User: How does this 74-residue minibinder sit on its target, a RidA family protein?

Starting design: VTPEERREEGIRRLRRAFNEVVEENPEEVARIAKTQTLMRVEDFFIERVEAKMGAGKLDPYYDVFLEMVRELRQ

Target: MEMRTITSPEVPGTGPYYANAKELTGFSRLLYISGQIPETADGHVPPDFEDQARLVFGHIRSLLKAADMDVTNLVKLTIYLSDRQYRAALSRVRNENFAGHQFAMTIIITGIYDPIWLLEVEAVAAE

Predicted starting complex, target first:
């Protein structure tokens, strides 16, 4: 599989942090990951944003591993964030989990299904 | 020290750190502010401002920080 970052001089750039577009060619599998929530297997939701973000990104990493993939297979993340004040903390946890891998990314500030969930993240991966 | 005085000091530290990032990276800041997305510029400054202030120290002042980024891009 080949994954290529697409840029255009007519579209504002994204630097090293994410990509405006990712093109896939010669792939054999697509993995669609439903929105992950910050709930443990036991149903516990930690109150702190960074703990919630680590849990959510941890769920994504666990699902990738279960599919015999890793973070370099990520094509796109869509991040639903409950409040803009968490934006810097989100960047810290994203960087520690994805080691600078540039996927396509959307961040939306929105209410989330359960108000104690401070974020929810869905993903697309490929091999 | 009152809560208001702590907030004012935190904002002063943020403004100093932000201005130092601009002074240390004048050509790159001018380029990215003109040509790149809000999210990209936020990440550039988050990384460098937190290196000066400490991880998490930006969080209580994110609204002020975002205003400074928006002003820079105008």
């Amino acid at each position: 599989m080949e994954m290529r970052t697409i840029t255009s001089p007519e579209v504002p750039g994204t630097g090293p942090y994410y990509a405006n577009a990712k093109e896939l060619t010669g792939f054999s599998r697509l993995l669609y990951i439903s929105g992950q929530i910050p709930e443990t297997a036991d149903g516990h939701v930690p109150p702190d944003f960074e703990d919630q973000a680590r849990l959510v990104f941890g769920h994504i990493r666990s699902l990738l591993k279960a599919a015999d993939m890793d973070v370099t297979n990520l094509v796109k993340l869509t991040i639903y964030l409950s409040d803009r004040q968490y934006r810097a903390a989100l960047s810290r946890v994203r960087n520690e989990n994805f080691a600078g891998h540039q996927f396509a990314m959307t961040i939306i500030i929105t209410g989330i299904y359960d108000p104690i969930w401070l974020l929810e993240v869905e993903a697309v991966a490929a091999e | 020290v009152t809560p208001e005085e702590r907030r004012e000091e935190g904002i002063r530290r943020l403004r100093r750190a932000f201005n130092e990032v601009v002074e240390e990276n004048p050509e790159e800041v001018a380029r990215i502010a003109k040509t790149q997305t809000l999210m990209r510029v936020e990440d550039f400054f988050i990384e460098r401002v937190e290196a000066k202030m400490g991880a998490g120290k930006l969080d209580p002042y994110y609204d002020v920080f975002l205003e400074m980024v928006r002003e820079l891009r105008q």

Model: Binder residues 35 to 37 lie along a target loop, making backbone hydrogen bonds to its Gly13. From the binder's third helix, Met39 rests against target Tyr18, Met105 and Ile107, while Asp43 forms salt bridges with target Arg87 and Arg94. Tyr62, on the fourth helix, lies against the target helix bearing Arg84 and Ala88. All structures and binding effects here come from computation, not measurement.

User: With asparagine in place of binder Asp59, does binding go down?

Model: No, predicted binding stays about level. This loop residue loses its salt bridge to target Arg92, but also stops placing a negative charge near target Glu50, so the effects may cancel. Only improvements are carried forward, so the start remains the best design so far.

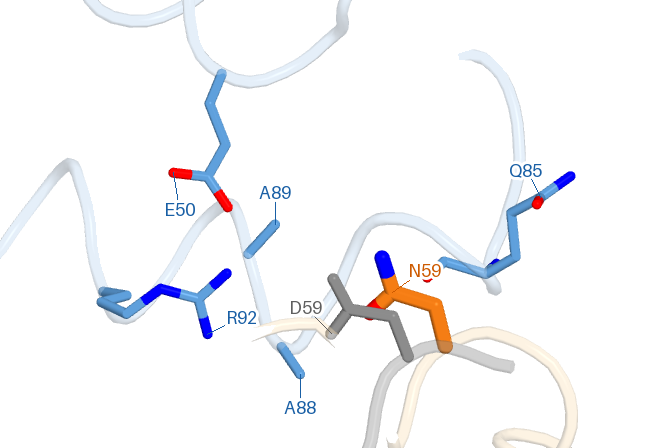
Asparagine (orange) replaces Asp59 (gray), with target Glu50, Ala88 and Arg92 in blue. In every panel, a dashed line is a polar contact in that particular model; only those that persist from model to model count as bonds in the text.

User: Are lysine in place of Met39 and tryptophan in place of Tyr62 tolerated without loss of affinity?

Model: No, predicted affinity falls. Lysine keeps methionine's contacts but brings a charge to a largely hydrophobic patch. Tryptophan still meets target Arg84 and Arg87 but loses Gln85 and Ala88. Either replacement could be responsible.

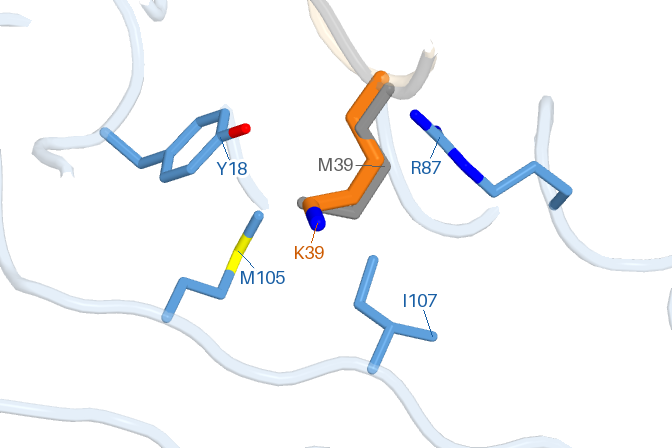
Lysine in place of Met39, with target Tyr18, Arg87, Met105 and Ile107.

User: Characterise the effect of glutamate in place of Gln36 with isoleucine in place of binder Glu50.

Model: Neutral: modelled binding is essentially unaltered. The new glutamate still touches target Gly13. Isoleucine stays against target Arg92 without the salt bridge, a loss perhaps offset as binder Leu58 settles onto target Ala88.

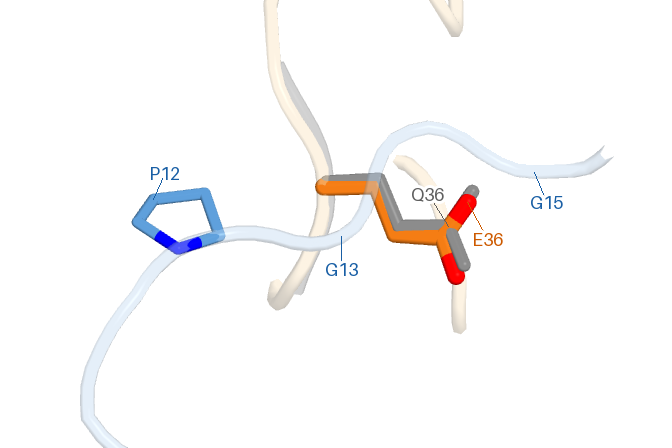
Glutamate in place of Gln36, with target Pro12, Gly13 and Gly15.

User: Would you expect proline in place of Ala55 to loosen the binder's hold?

Model: No, the predicted hold is much the same. Both side chains only graze target Arg92, and this binder loop apparently accepts proline's rigidity.

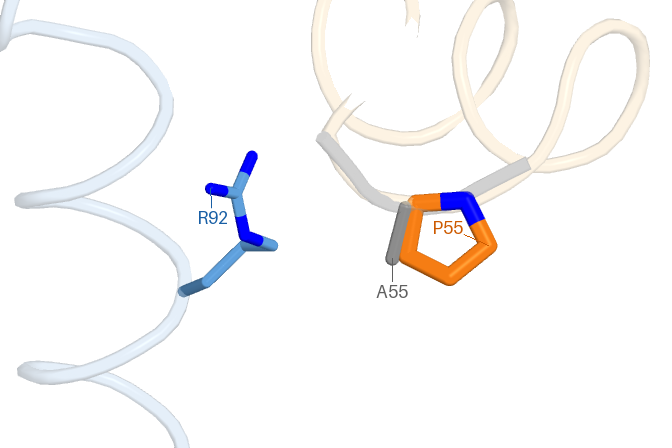
Proline in place of Ala55, with target Arg92.

User: Does binding drop with phenylalanine in place of Ile46?

Model: Yes, predicted binding drops sharply. Isoleucine, on the third helix, fits against target Arg87 and Ala88, whereas this design finds no reliable placement. The aromatic ring may be too bulky where the helices meet.

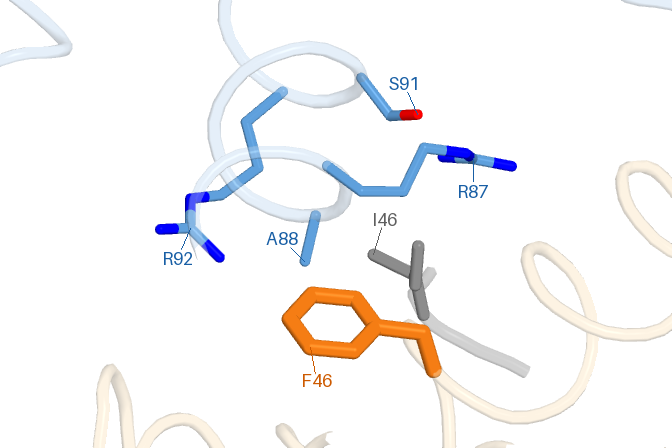
Phenylalanine in place of Ile46, with target Arg87, Ala88, Ser91 and Arg92.

User: Can the binder take aspartate in place of Glu42 and proline in place of Arg48 without losing affinity?

Model: No, a large loss is predicted, and how it would dock is uncertain. The original residues only brush target Arg87 and Tyr17, respectively, so their contacts explain little. Proline plausibly disrupts the third helix, though its effect is not isolated.

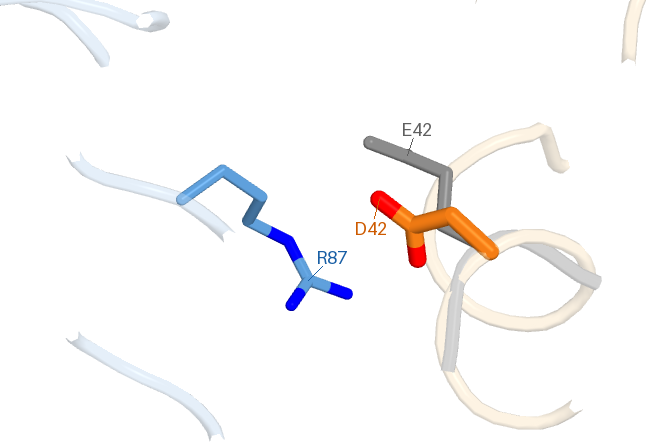
Aspartate in place of Glu42, laid onto the earlier design's pose, with target Arg87.

User: What is the effect of leucine in place of Met39 with aspartate in place of binder Glu50?

Model: Favourable: computed binding improves. Leucine retains target Tyr18 and Ile107 while letting go of Met105, aspartate preserves the salt bridge to target Arg92, and binder Leu58 comes against target Ala88. Shorter side chains of similar chemistry may seat better, but neither can be credited alone. Both are carried forward in what is now the best design so far.

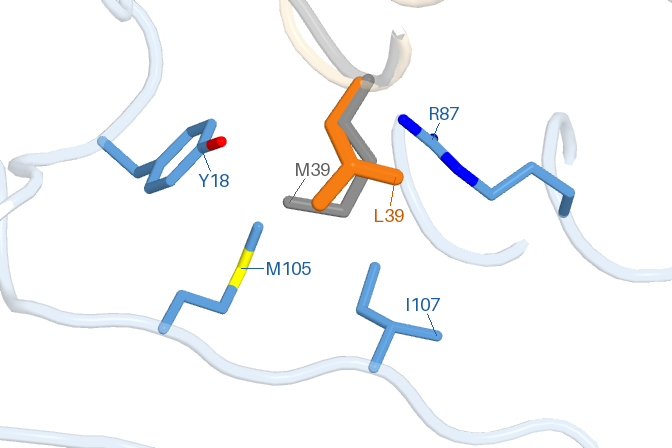
Leucine in place of Met39, with target Tyr18, Arg87, Met105 and Ile107.

User: Would alanine in place of Leu39 and valine in place of Ile46 loosen the hold?

Model: Yes, the predicted hold loosens greatly, leaving no dependable bound arrangement. Leucine covers target Tyr18 and Ile107, and isoleucine covers target Ala88. Trimming both probably removes too much hydrophobic surface.

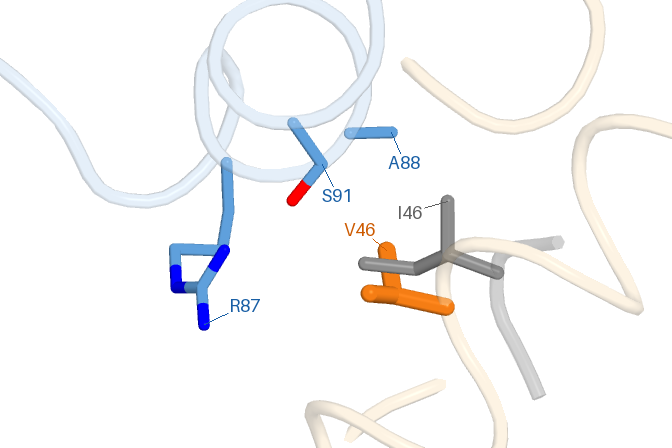
Valine in place of Ile46, with target Arg87, Ala88 and Ser91.

User: With histidine in place of Leu58 and methionine in place of Leu66, does binding go down?

Model: Yes, modelled binding falls steeply. Methionine maintains the fourth helix's contact with target Arg84, but the more polar histidine only skims target Ala88, where leucine rests. Binder Tyr62 also loses target Arg87 and Ala88, suggesting that the pair unsettles this whole patch.

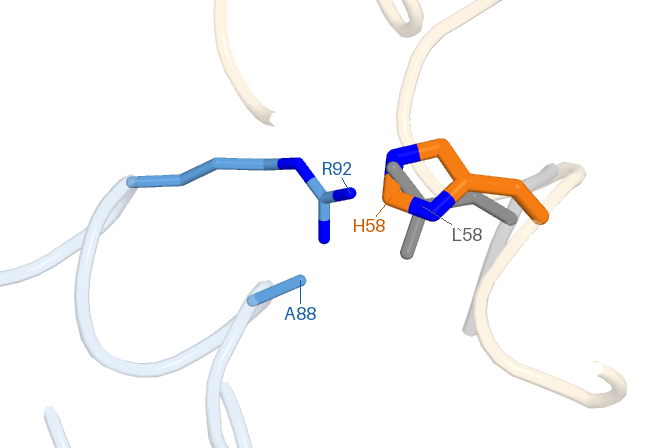
Histidine in place of Leu58, with target Ala88 and Arg92.

User: Is tyrosine in place of Phe44 tolerated?

Model: Yes, with predicted affinity about unchanged. On the third helix, phenylalanine scarcely reaches target Tyr17 and tyrosine makes no lasting target contact, so the added hydroxyl seems to have little to act on.

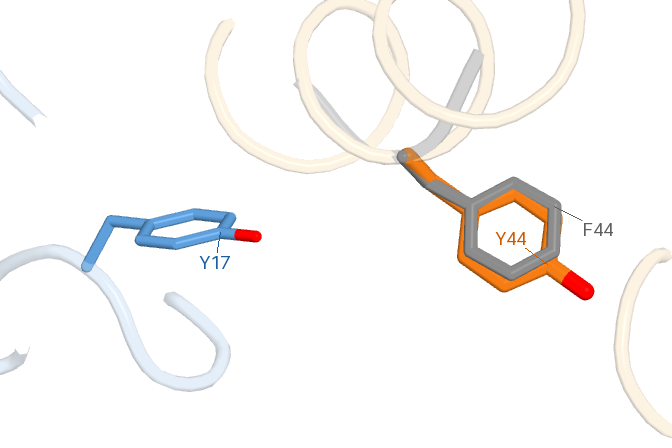
Tyrosine in place of Phe44, with target Tyr17.

User: Characterise the effect of asparagine in place of Asp59 with phenylalanine in place of Leu66.

Model: Unfavourable: predicted binding suffers badly. The salt bridge to target Arg92 disappears, and phenylalanine gives up leucine's contact with target Arg84. Asparagine alone is neutral in the starting design, which casts suspicion on phenylalanine or the combination, although the background now differs.

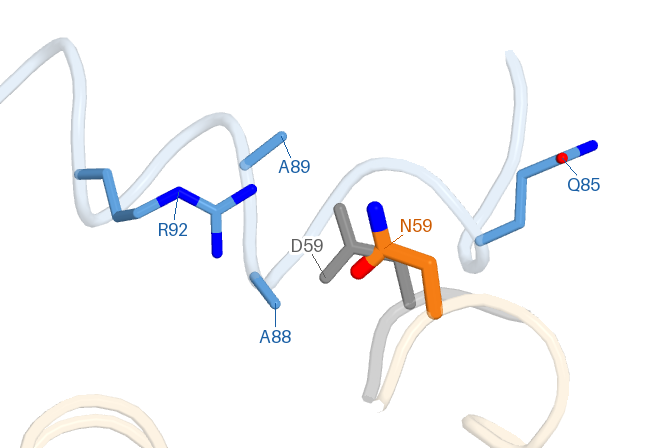
Asparagine in place of Asp59, with target Gln85, Ala88 and Arg92.

User: Would you expect alanine in place of Arg40 to loosen the hold?

Model: No, it is predicted to tighten it. Arginine stretches from the third helix across target Thr14, Gly15 and Tyr17, while alanine touches only Thr14. Binder Phe44 now meets target Tyr17, although binder Glu47 loses its hydrogen bond to that residue. Removing the long side chain may let the aromatic rings come together. This becomes the best design so far.

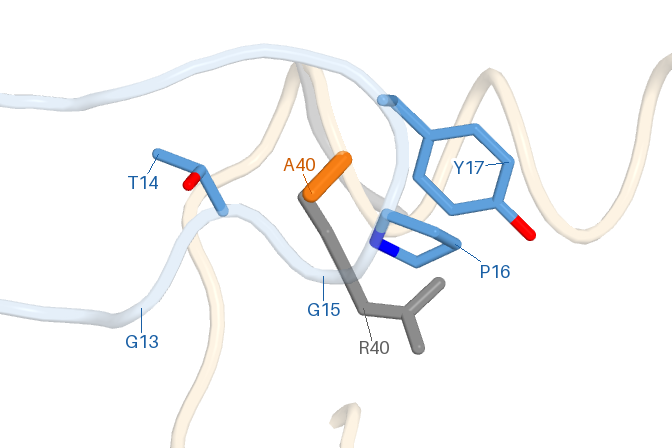
Alanine in place of Arg40, with target Thr14, Gly15 and Tyr17.

User: Does binding decline with tryptophan in place of Ile46?

Model: Yes, computed binding declines severely. Tryptophan reaches beyond target Ala88 to Ser91 and Arg92, but binder Leu39, Glu42 and Asp50 lose their close fit against target Ile107, Arg87 and Arg92, respectively. The large ring probably wedges the helices apart.

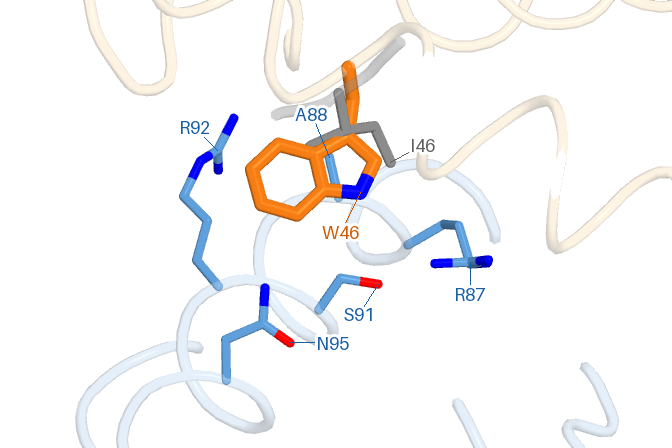
Tryptophan in place of Ile46, with target Arg87, Ala88, Ser91 and Arg92.

User: Is arginine in place of Thr35 tolerated without loss of affinity?

Model: Yes, expected affinity is about the same. This second-helix position bonds to target Gly13 through its backbone in both designs, which is probably why the side chain matters little.

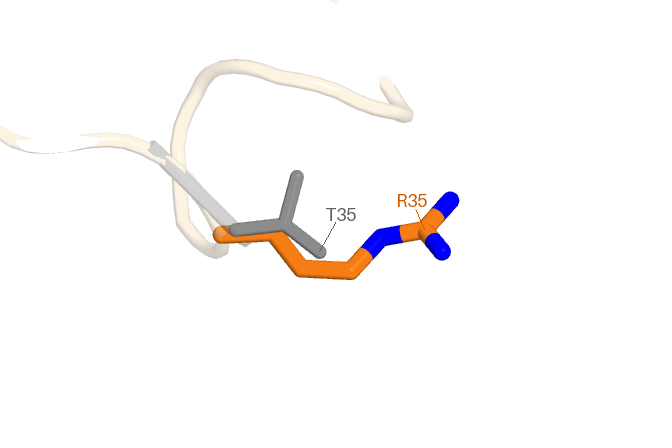
Arginine in place of Thr35, with no target residue near enough to draw.

User: How would you characterise serine in place of Thr37?

Model: Neutral: predicted binding holds steady. Without threonine's methyl group, this loop residue loses touch with target Pro12. It keeps the hydrogen bonds to target Gly13 and Tyr18, which appear to matter more.

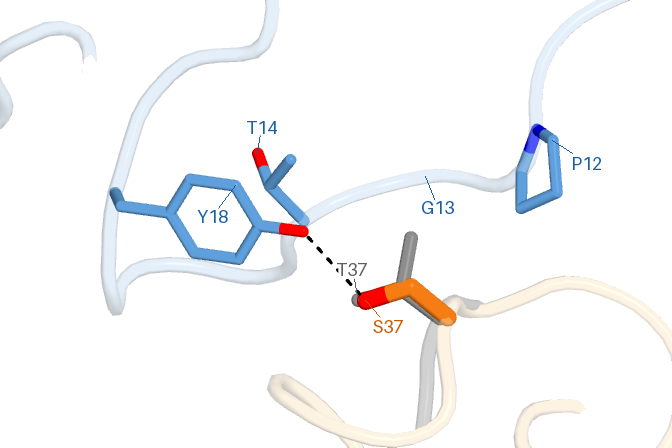
Serine in place of Thr37, with target Pro12, Gly13 and Tyr18.

User: Would tyrosine in place of Phe44 and leucine in place of Arg70 weaken the hold?

Model: No, the modelled hold is about unchanged. Tyrosine takes over phenylalanine's contact with target Tyr17, and in this background neither side chain at position 70, on the fourth helix, consistently reaches the target.

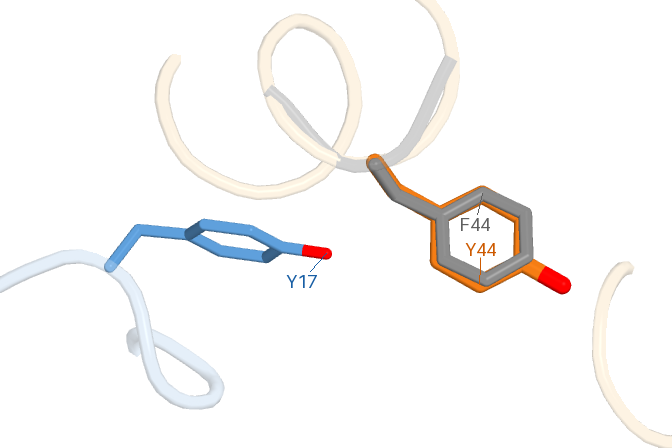
Tyrosine in place of Phe44, beside target Tyr17.

User: And with tyrosine in place of Phe44 alone, now alongside Ala40, does binding go down?

Model: No, predicted binding stays roughly level. Either ring lies against target Tyr17, suggesting that the aromatic surface does the work and the hydroxyl adds little. The binder keeps Phe44.

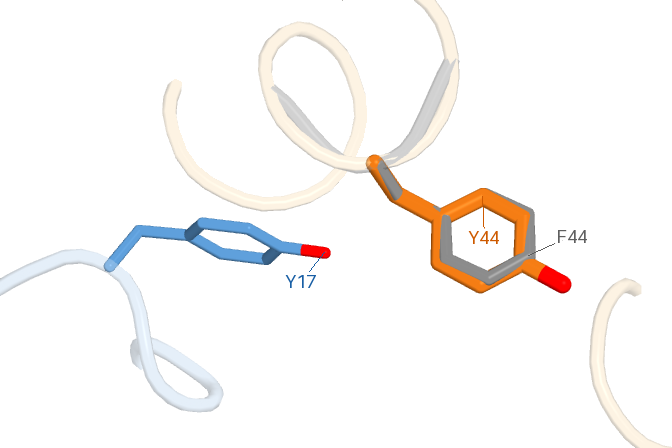
Target Tyr17 and the tyrosine replacing binder Phe44.

User: Are arginine in place of Glu42 and tryptophan in place of Tyr62 tolerated?

Model: No, predicted affinity falls heavily, and no convincing complex emerges. In the best design so far, Glu42 forms a salt bridge with target Arg87, and Tyr62 lies against target Arg84, Gln85 and Arg87. Arginine could turn attraction into repulsion, and tryptophan could fit poorly, but their shares cannot be separated.

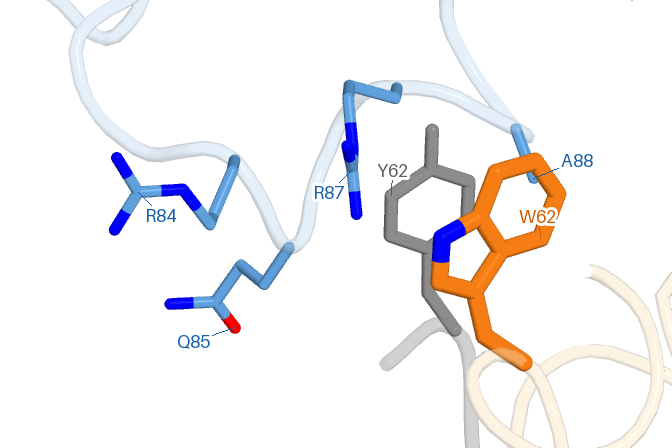
Tryptophan in place of Tyr62, with target Arg84, Gln85, Arg87 and Ala88.

User: Characterise the effect of isoleucine in place of Ala55 with glycine in place of Asp59.

Model: Unfavourable: computed binding suffers. Isoleucine gains contact with target Arg92, but glycine forfeits the salt bridge to it, and binder Asp50 no longer nestles against it. Since asparagine at 59 loses that bridge harmlessly in the starting design, a floppier loop or crowding by isoleucine may contribute.

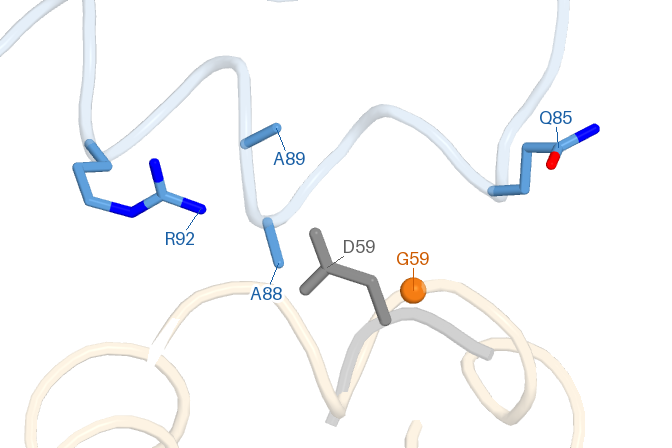
Glycine in place of Asp59, with target Gln85, Ala88 and Arg92.

User: Which design is best overall?

Model: The one with leucine in place of Met39, alanine in place of Arg40 and aspartate in place of binder Glu50. It is predicted to bind far better than the start, and its interface is modelled with confidence.

Final design: VTPEERREEGIRRLRRAFNEVVEENPEEVARIAKTQTLLAVEDFFIERVDAKMGAGKLDPYYDVFLEMVRELRQ

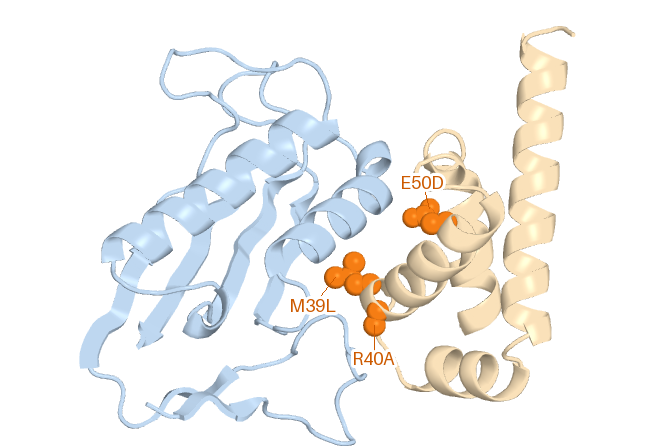
The final complex, with the target pale blue, the binder pale orange and side chains that differ from the start as orange spheres.

User: What does this target want from a binder?

Model: The predictions favour a backbone at binder positions 35 to 37 that hydrogen bonds to target Gly13, with threonine or serine at 37 reaching target Tyr18. They also favour acidic side chains facing the target's arginine-rich helix: binder Glu42 and Asp43 for target Arg87, Asp43 again for target Arg94, and Asp50 and Asp59 for target Arg92. The bridges to Arg92 appear individually dispensable in the starting design.

Among these charges, a close hydrophobic fit is preferred: binder Leu39 on target Tyr18 and Ile107, binder Ile46 and Leu58 on target Ala88, and binder Tyr62 along target Arg84, Gln85 and Arg87. Alanine is favoured over arginine at binder position 40, with phenylalanine or tyrosine at 44 meeting target Tyr17.

The clearest thing to avoid in the binder is a large aromatic residue at 46. Paired replacements also warn, less specifically, against lysine at 39, shrinking 39 and 46 together, a positive charge at 42, proline within the third helix, tryptophan at 62, isoleucine at 55 with glycine at 59, and disturbing the leucines at 58 and 66.